# Side-chain changes in an antibody against the DNMT1 BAH domain

A site made mostly of loops poses an awkward chemical problem: exposed backbone and polar side chains lie among small nonpolar patches, and a binder must compensate for the water it displaces. Here the site is on the BAH domain of human DNA (cytosine-5)-methyltransferase 1, and the binder is an antibody Fv. Every structure and outcome below is computed, and none is measured.

Target: ETLEVGDCVSVIPDDSSKPLYLARVTALWEDSSNGQMFHAHWFCAGTDTVLGATSDPLELFLVDECEDMQLSYIHSKVKVIYKAPSENWAMEGGMDPESLLEGDDGKTYFYQLWYDQDYARFESPP

Starting design: VH: QVQLQESGPGLVKPSQTLSLTCSFSGFSATDKDLVIGWIRQPSGKGLEWLAYINSKDDKTYNPSLKSRLTISKDTSKNQVSLKITSVTAADTAVYFCARLKHYYFEYWGQGTLVTVSS VL: DIQMTQSTSSLSASVGDRVTITCRASQRIGNQVAWYQQKPGKAVKLLIYYGDDLESGVPSRFSGSGSGTDYTLTISSLQQEDFATYFCQQQLSDPLTFGQGTKLEIK

Predicted complex (target, then binder):
Amino acid sequence: ETLEVGDCVSVIPDDSSKPLYLARVTALWEDSSNGQMFHAHWFCAGTDTVLGATSDPLELFLVDECEDMQLSYIHSKVKVIYKAPSENWAMEGGMDPESLLEGDDGKTYFYQLWYDQDYARFESPP
Amino acid sequence: QVQLQESGPGLVKPSQTLSLTCSFSGFSATDKDLVIGWIRQPSGKGLEWLAYINSKDDKTYNPSLKSRLTISKDTSKNQVSLKITSVTAADTAVYFCARLKHYYFEYWGQGTLVTVSS
Amino acid sequence: DIQMTQSTSSLSASVGDRVTITCRASQRIGNQVAWYQQKPGKAVKLLIYYGDDLESGVPSRFSGSGSGTDYTLTISSLQQEDFATYFCQQQLSDPLTFGQGTKLEIK
Repeated sequence: ETLEVGDCVSVIPDDSSKPLYLARVTALWEDSSNGQMFHAHWFCAGTDTVLGATSDPLELFLVDECEDMQLSYIHSKVKVIYKAPSENWAMEGGMDPESLLEGDDGKTYFYQLWYDQDYARFESPP
Repeated sequence: QVQLQESGPGLVKPSQTLSLTCSFSGFSATDKDLVIGWIRQPSGKGLEWLAYINSKDDKTYNPSLKSRLTISKDTSKNQVSLKITSVTAADTAVYFCARLKHYYFEYWGQGTLVTVSS
Repeated sequence: DIQMTQSTSSLSASVGDRVTITCRASQRIGNQVAWYQQKPGKAVKLLIYYGDDLESGVPSRFSGSGSGTDYTLTISSLQQEDFATYFCQQQLSDPLTFGQGTKLEIK
């Protein structure tokens, strides 16, 4: 119900054949013409990367895309946390063992990597 | 108020093509938010998704059946159709159409039984 | 493909009981579960989507919970009209797949 800058949200797309999108709220304002608004900095789901169907549904990737949206497009608040890759990353198939231990409430996501959409590759966050 | 209704042949002989029509009201086939899907249920069994089509005519099929399925829409009649070729007894089922929203099926029709029998 | 398993095919209960119906996914699917109610001769009815969101017009005695691979539909106080078959569905990816159903019968 209460939303603050820095919160993460699930967002309803216009196209009903698409899943929900995930974003960080980076600005909030109200204007008389458009009502309550927010600035969305988008996350990329693994299914939208070269990983496709093999991706973890709770892992997100940083991308450089944003837009202004009406607050009415927000479905719910979610948590998104940064998880540094562990030293055992390769041995565990690329999943952080700490994320497996945190308990899965279905609304907590994590990111570790930047996804370069132009070149379809993963990079460390700056 | 959204309503969907299926119509079909009732009985189809093996190897023929099964044709189904979904008629809907409470929204238009040109509505940018419209997605219609087909699901079937063999007697005493679970539900199997078949296909869906969005307002831009993008079509998605269940891969296990893709070679036999064709989904289409007629915007002038507010109808979505499904064809299944080369039917067998395994295609005997109740067939439903439903409105899809973000990968869940919000409103369903009553279903229409199709029996494949020689 | 993601398989959804409802290991209990039939469940008997009385009016007023608290009933829990379970569903297991073959992989982690987050909150991407929908639940449906089916009565003979009637259109299937959506109850729950995104794991715990209640569809408009569905009584509040219905709730969904779970995460990871294990999901539940709960009816907090069973009513006579709740005797039906219940299906779960993963809504994560194509092909969209359903559980085999759990039939809830009068004890």

H: and L: mark the antibody's heavy and light chains, and target residues have no prefix. Numbering runs sequentially along each chain. Each variant is made from, and compared with, the best design so far, called the incumbent.

## Tyrosine in place of both H:Lys32 and H:His102

H:Lys32 grazes Asp14. H:His102 rests against Ile12, Pro13, Ser16 and Leu20 and hydrogen-bonds to the backbones of Ser16 and Lys18. What do tyrosines do here?

Prediction: The modelled interaction gets much weaker. No reliable pose emerges. Tyrosine may be too large for the histidine's space, though either change could be responsible.

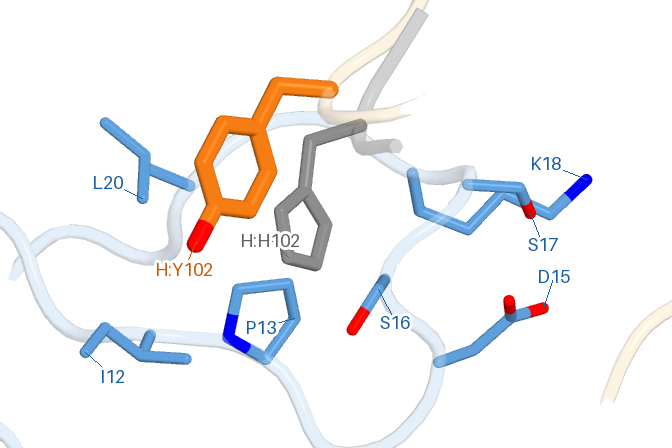
Tyrosine (orange) in place of H:His102 (gray), with target residues in blue, including Ile12, Pro13, Ser16 and Leu20. In every panel, a dashed line is a polar contact in that particular model; the text follows the consensus of the predictions, so the two can differ.

## Tyrosine in place of H:Val35

H:Val35, in CDR-H1, lies against Ser16 and Ser17. How does an aromatic ring compare?

Prediction: It is predicted to destabilize the complex severely. The antibody's placement becomes uncertain, perhaps because the ring crowds the serine loop.

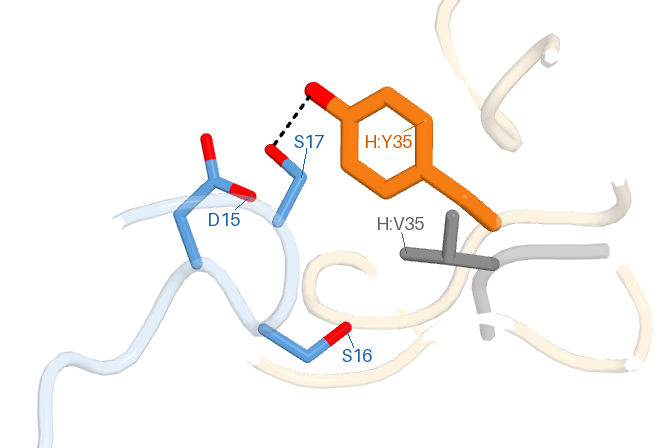
Tyrosine in place of H:Val35, with Asp15, Ser16 and Ser17.

## Asparagine in place of H:His102

This CDR-H3 histidine combines packing with hydrogen bonds to Ser16 and Lys18. What follows from a smaller polar residue?

Prediction: Modelled binding is about the same, and the incumbent stays. Asparagine keeps those bonds and the Leu20 contact while losing other packing, which suggests that the bonds matter more than the ring.

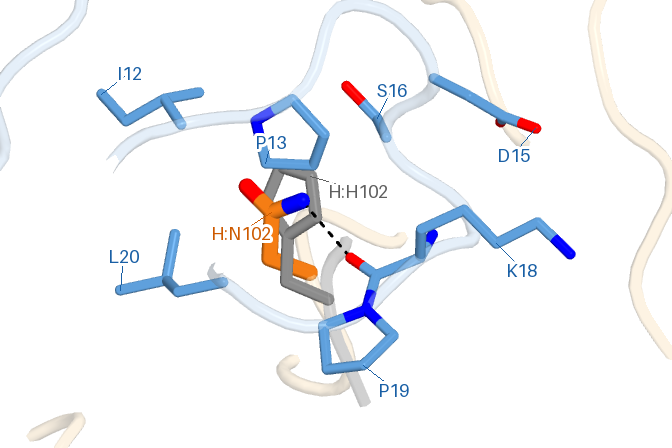
Asparagine in place of H:His102, with Ser16, Lys18 and Leu20.

## Leucine in place of H:His102, alanine in place of L:Ile29

The histidine bonds to the serine loop, while L:Ile29 brushes Pro57. How does this nonpolar pair fare?

Prediction: The pair is predicted to weaken binding greatly. There is no dependable pose. Leucine's side chain cannot hydrogen-bond, and alanine may leave CDR-L1 less well supported.

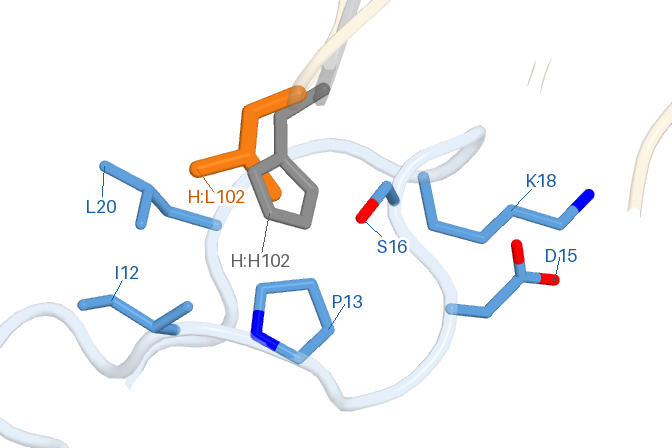
Leucine in place of H:His102, with Ser16, Lys18 and Leu20.

## Methionine in place of L:Arg28, glutamate in place of L:Asp52

L:Arg28 skims Pro57, Leu58 and Asp104, and L:Asp52 just reaches Lys107. What happens when both change?

Prediction: The modelled interaction gets far weaker. The pose becomes uncertain, which such faint original contacts do not explain.

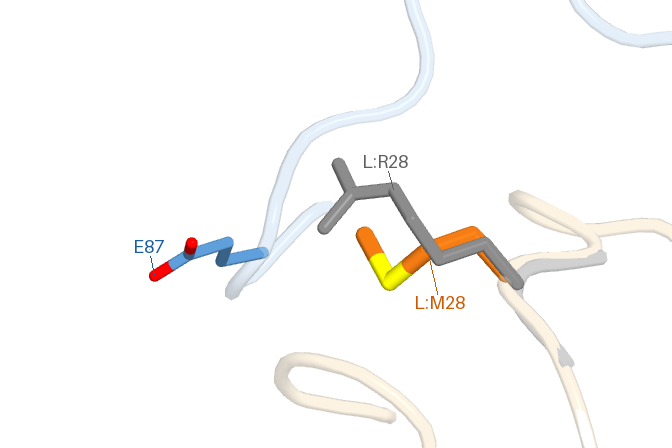
Methionine in place of L:Arg28, with Glu87, the old binder overlaid on the new pose.

## Glutamine in place of H:His102, phenylalanine in place of L:Asn31

The histidine engages Ser16 and Lys18, and L:Asn31, in CDR-L1, sits against Gly106. What do an amide and a phenyl ring do?

Prediction: Together they are predicted to destabilize the complex. No trustworthy pose shows which is responsible.

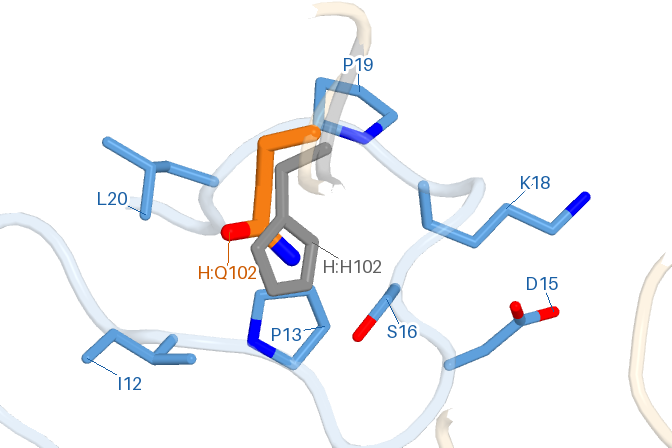
Glutamine in place of H:His102, with Ser16, Lys18 and Leu20.

## Serine in place of H:Asp33, isoleucine in place of L:Leu92

H:Asp33 bonds to Ser16 through its own backbone, and L:Leu92, in CDR-L3, leans on Pro57. How do the replacements compare?

Prediction: They are predicted to strengthen binding, and both carry forward. L:Ile92 still meets Pro57, H:Ser33 only grazes Ser16, and a bond from L:Ser67 to Asp104 disappears. These contacts do not explain the gain, though removing negative charge near Asp14 may help.

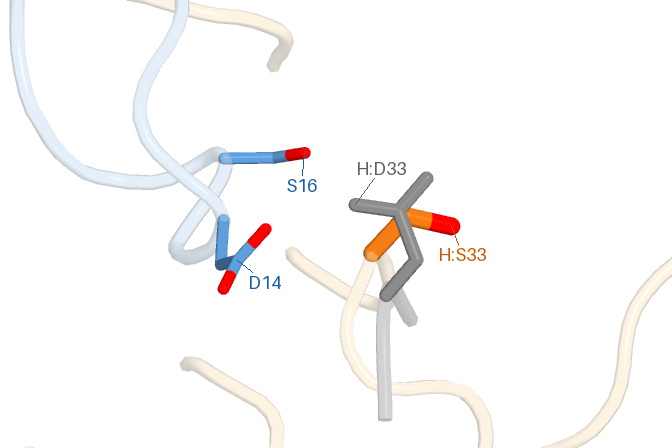
Serine in place of H:Asp33, with Asp14 and Ser16.

## Threonine in place of L:Ser93

L:Ser93, in CDR-L3, makes no consistent target contact. What does an extra methyl group do?

Prediction: The modelled interaction is essentially unchanged, so serine stays. Threonine brushes Thr47, probably too lightly to matter.

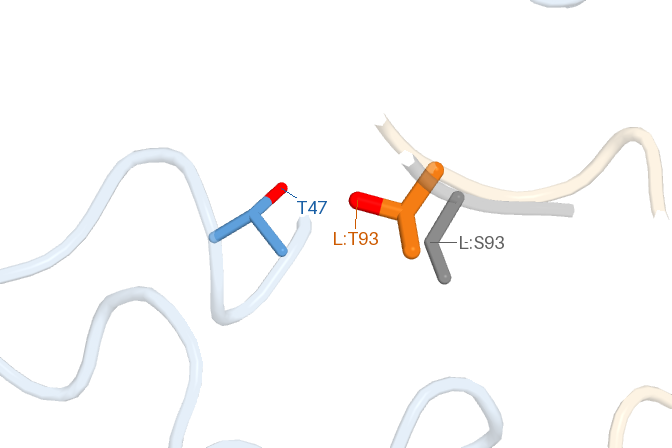
Threonine in place of L:Ser93, with Thr47.

## Serine in place of L:Tyr50

L:Tyr50, in CDR-L2, lies against Leu20 and His75. What happens with a hydroxyl but no ring?

Prediction: Serine is predicted to weaken binding sharply. The model finds no convincing pose, suggesting that the ring's packing helps seat the light chain.

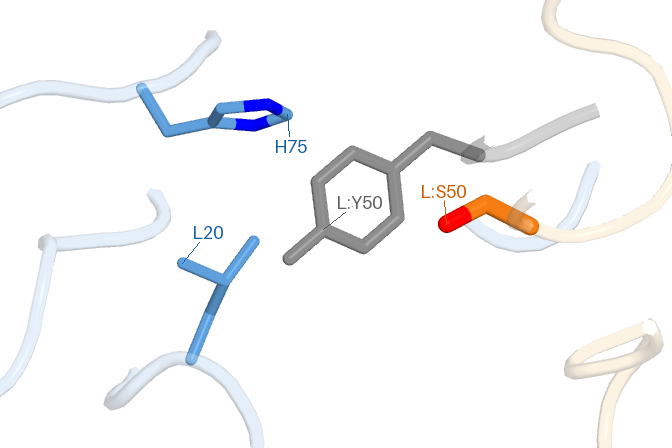
Serine in place of L:Tyr50, with Leu20 and His75.

## Arginine in place of L:Asn31, leucine in place of L:Gln32

L:Asn31 rests on Gly106, their backbones hydrogen-bonded, and L:Gln32 skims Tyr109. How does the site respond to this pair?

Prediction: The modelled interaction gets much weaker. Arginine keeps the Gly106 contacts and bonds to the Asp105 backbone, while leucine grazes Tyr109. Elsewhere, CDR-H3 gains contacts but H:Asn54 loses its bond to Ser17. This mixed picture does not explain so large a drop.

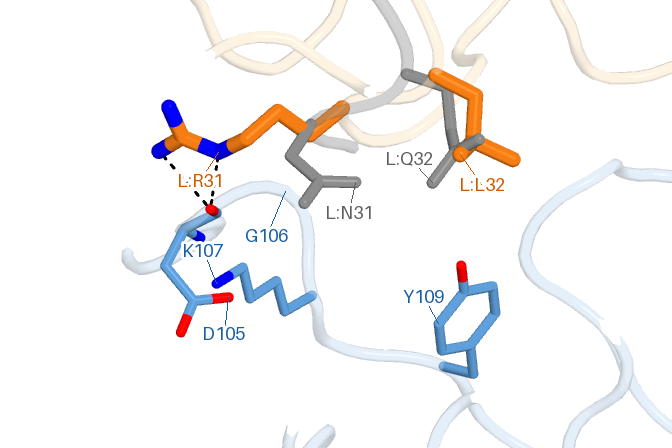
Arginine in place of L:Asn31 and leucine in place of L:Gln32, with Asp105, Gly106 and Tyr109.

## Isoleucine in place of L:Tyr50, asparagine in place of L:Asp53

The tyrosine contacts Leu20 and His75, and L:Asp53 hydrogen-bonds to His75. What do a branched hydrocarbon and a neutral amide offer?

Prediction: They are predicted to destabilize the complex greatly. The pose is unreliable, plausibly because both partners of His75 are altered.

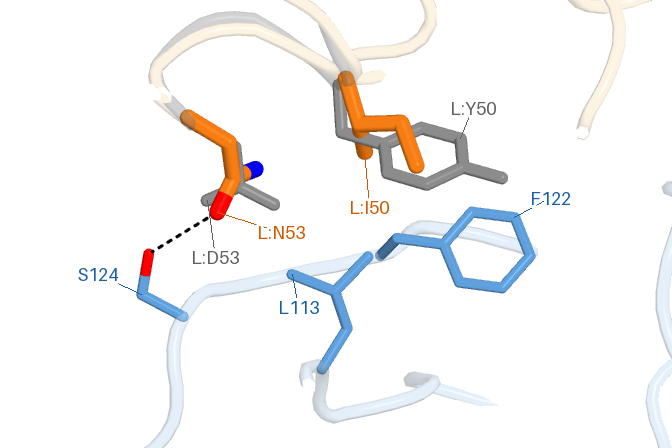
Isoleucine in place of L:Tyr50 and asparagine in place of L:Asp53, with Leu113, Phe122 and Ser124, the old binder overlaid on the new pose.

## Tyrosine in place of L:Gln32, methionine in place of L:Tyr50

The glutamine brushes Tyr109, and the existing tyrosine meets Leu20 and His75. What if the ring changes position?

Prediction: This variant is predicted to weaken binding markedly. No clear pose results. Flexible methionine may replace a flat ring poorly, although its effect is not isolated.

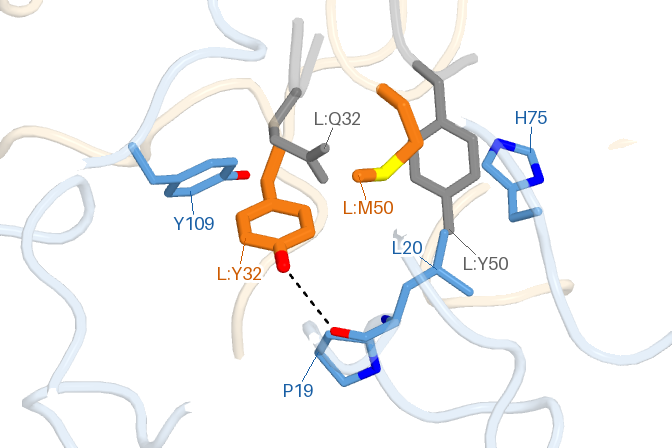
Methionine in place of L:Tyr50 and tyrosine in place of L:Gln32, with Leu20, His75 and Tyr109.

## Asparagine in place of H:Leu100, leucine in place of L:Ile92

H:Leu100 lightly touches Ser16 and Ser17, and L:Ile92 sits on Pro57. What is the combined effect?

Prediction: The modelled interaction gets far weaker, with no dependable pose. The starting design accommodates L:Leu92, so lost nonpolar support within CDR-H3 is a plausible but unproven cause.

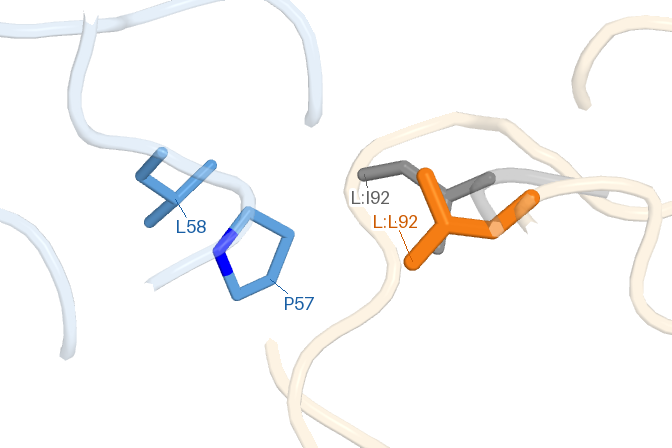
Leucine in place of L:Ile92, with Pro57 and Leu58.

## Leucine in place of H:Lys101

H:Lys101, in CDR-H3, just reaches Ser16. What does an uncharged side chain do here?

Prediction: Leucine is predicted to stabilize the complex and joins the incumbent. Its contact with Ser16 is equally faint, so the benefit may come from loop shape or from removing a charge near the interface.

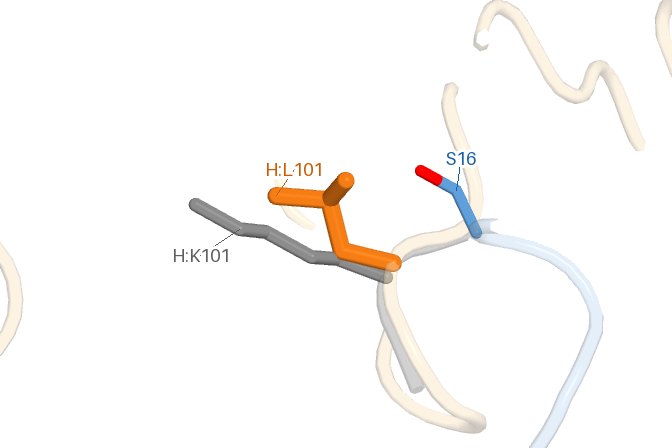
Leucine in place of H:Lys101, with Ser16.

## Asparagine in place of H:Ser33, glutamine in place of H:Asn54

In the current incumbent, the H:Ser33 backbone bonds to Ser16, and H:Asn54, in CDR-H2, bonds to Asp15 and Ser17. How do longer side chains fare?

Prediction: They are predicted to weaken binding. The bonds to both serines persist, but the Asp15 bond goes, as does the packing of H:Tyr52 against Ser17. These losses may outweigh the relief of H:Asp58 no longer lying near the like-charged Asp15.

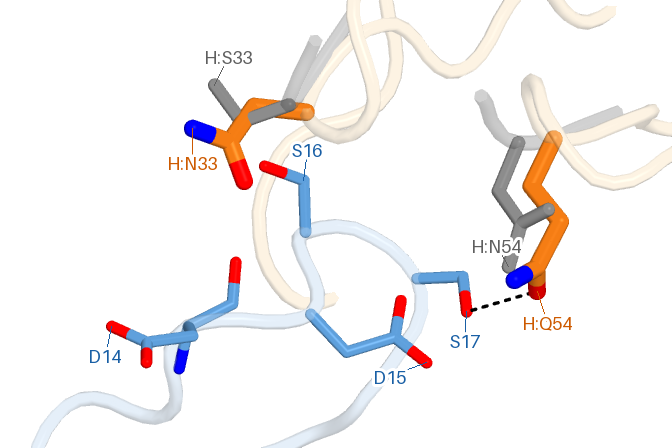
Glutamine in place of H:Asn54 and asparagine in place of H:Ser33, with Asp15, Ser16 and Ser17.

## Threonine in place of H:Val35, phenylalanine in place of L:Asn31

The valine lies against Ser16 and Ser17, and the asparagine contacts Gly106. What do a hydroxyl and a ring bring?

Prediction: The modelled interaction gets stronger, and both changes are kept. Threonine, similar to valine in shape, retains the packing and adds hydrogen bonds to both serines. Phenylalanine preserves the Gly106 contacts and reaches Lys107. Elsewhere, H:His102 gains a bond to the Pro13 backbone. Either change could account for the improvement.

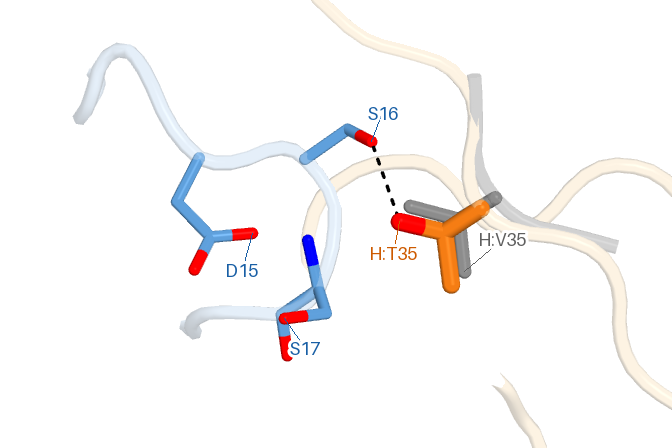
Threonine in place of H:Val35, with Asp15, Ser16 and Ser17.

## What this target wants

The best design carries H:Ser33, H:Thr35, H:Leu101, L:Phe31 and L:Ile92. Together these changes are predicted to strengthen binding greatly over the start, and the interface is modelled with moderate confidence.

Final design: VH: QVQLQESGPGLVKPSQTLSLTCSFSGFSATDKSLTIGWIRQPSGKGLEWLAYINSKDDKTYNPSLKSRLTISKDTSKNQVSLKITSVTAADTAVYFCARLLHYYFEYWGQGTLVTVSS VL: DIQMTQSTSSLSASVGDRVTITCRASQRIGFQVAWYQQKPGKAVKLLIYYGDDLESGVPSRFSGSGSGTDYTLTISSLQQEDFATYFCQQQISDPLTFGQGTKLEIK

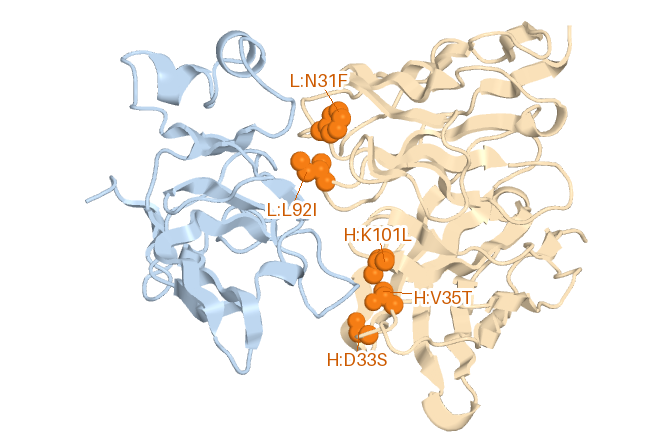
The final complex, with the target pale blue, the binder pale orange and side chains that differ from the start as orange spheres.

The predictions favor compact hydrogen-bonding residues around the target loop from Asp15 to Lys18: threonine at H:35, asparagine at H:54, and histidine or asparagine at H:102. Nearby, they favor leucine over lysine at H:101, and the best design has serine at H:33 and leucine at H:100.

On the light chain, the favored arrangement sets L:Tyr50 against Leu20 and His75, with L:Asp53 bonding to His75. L:Phe31 covers Gly106 and Lys107, polar L:Gln32 bonds to Tyr109, and branched, nonpolar L:Ile92 meets Pro57 and Leu58.

The predictions argue most directly against a bulky ring at H:35 and against losing the ring at L:50. Paired changes also caution against tyrosine, leucine or glutamine at H:102, and against assuming that a residue with little target contact is free to change.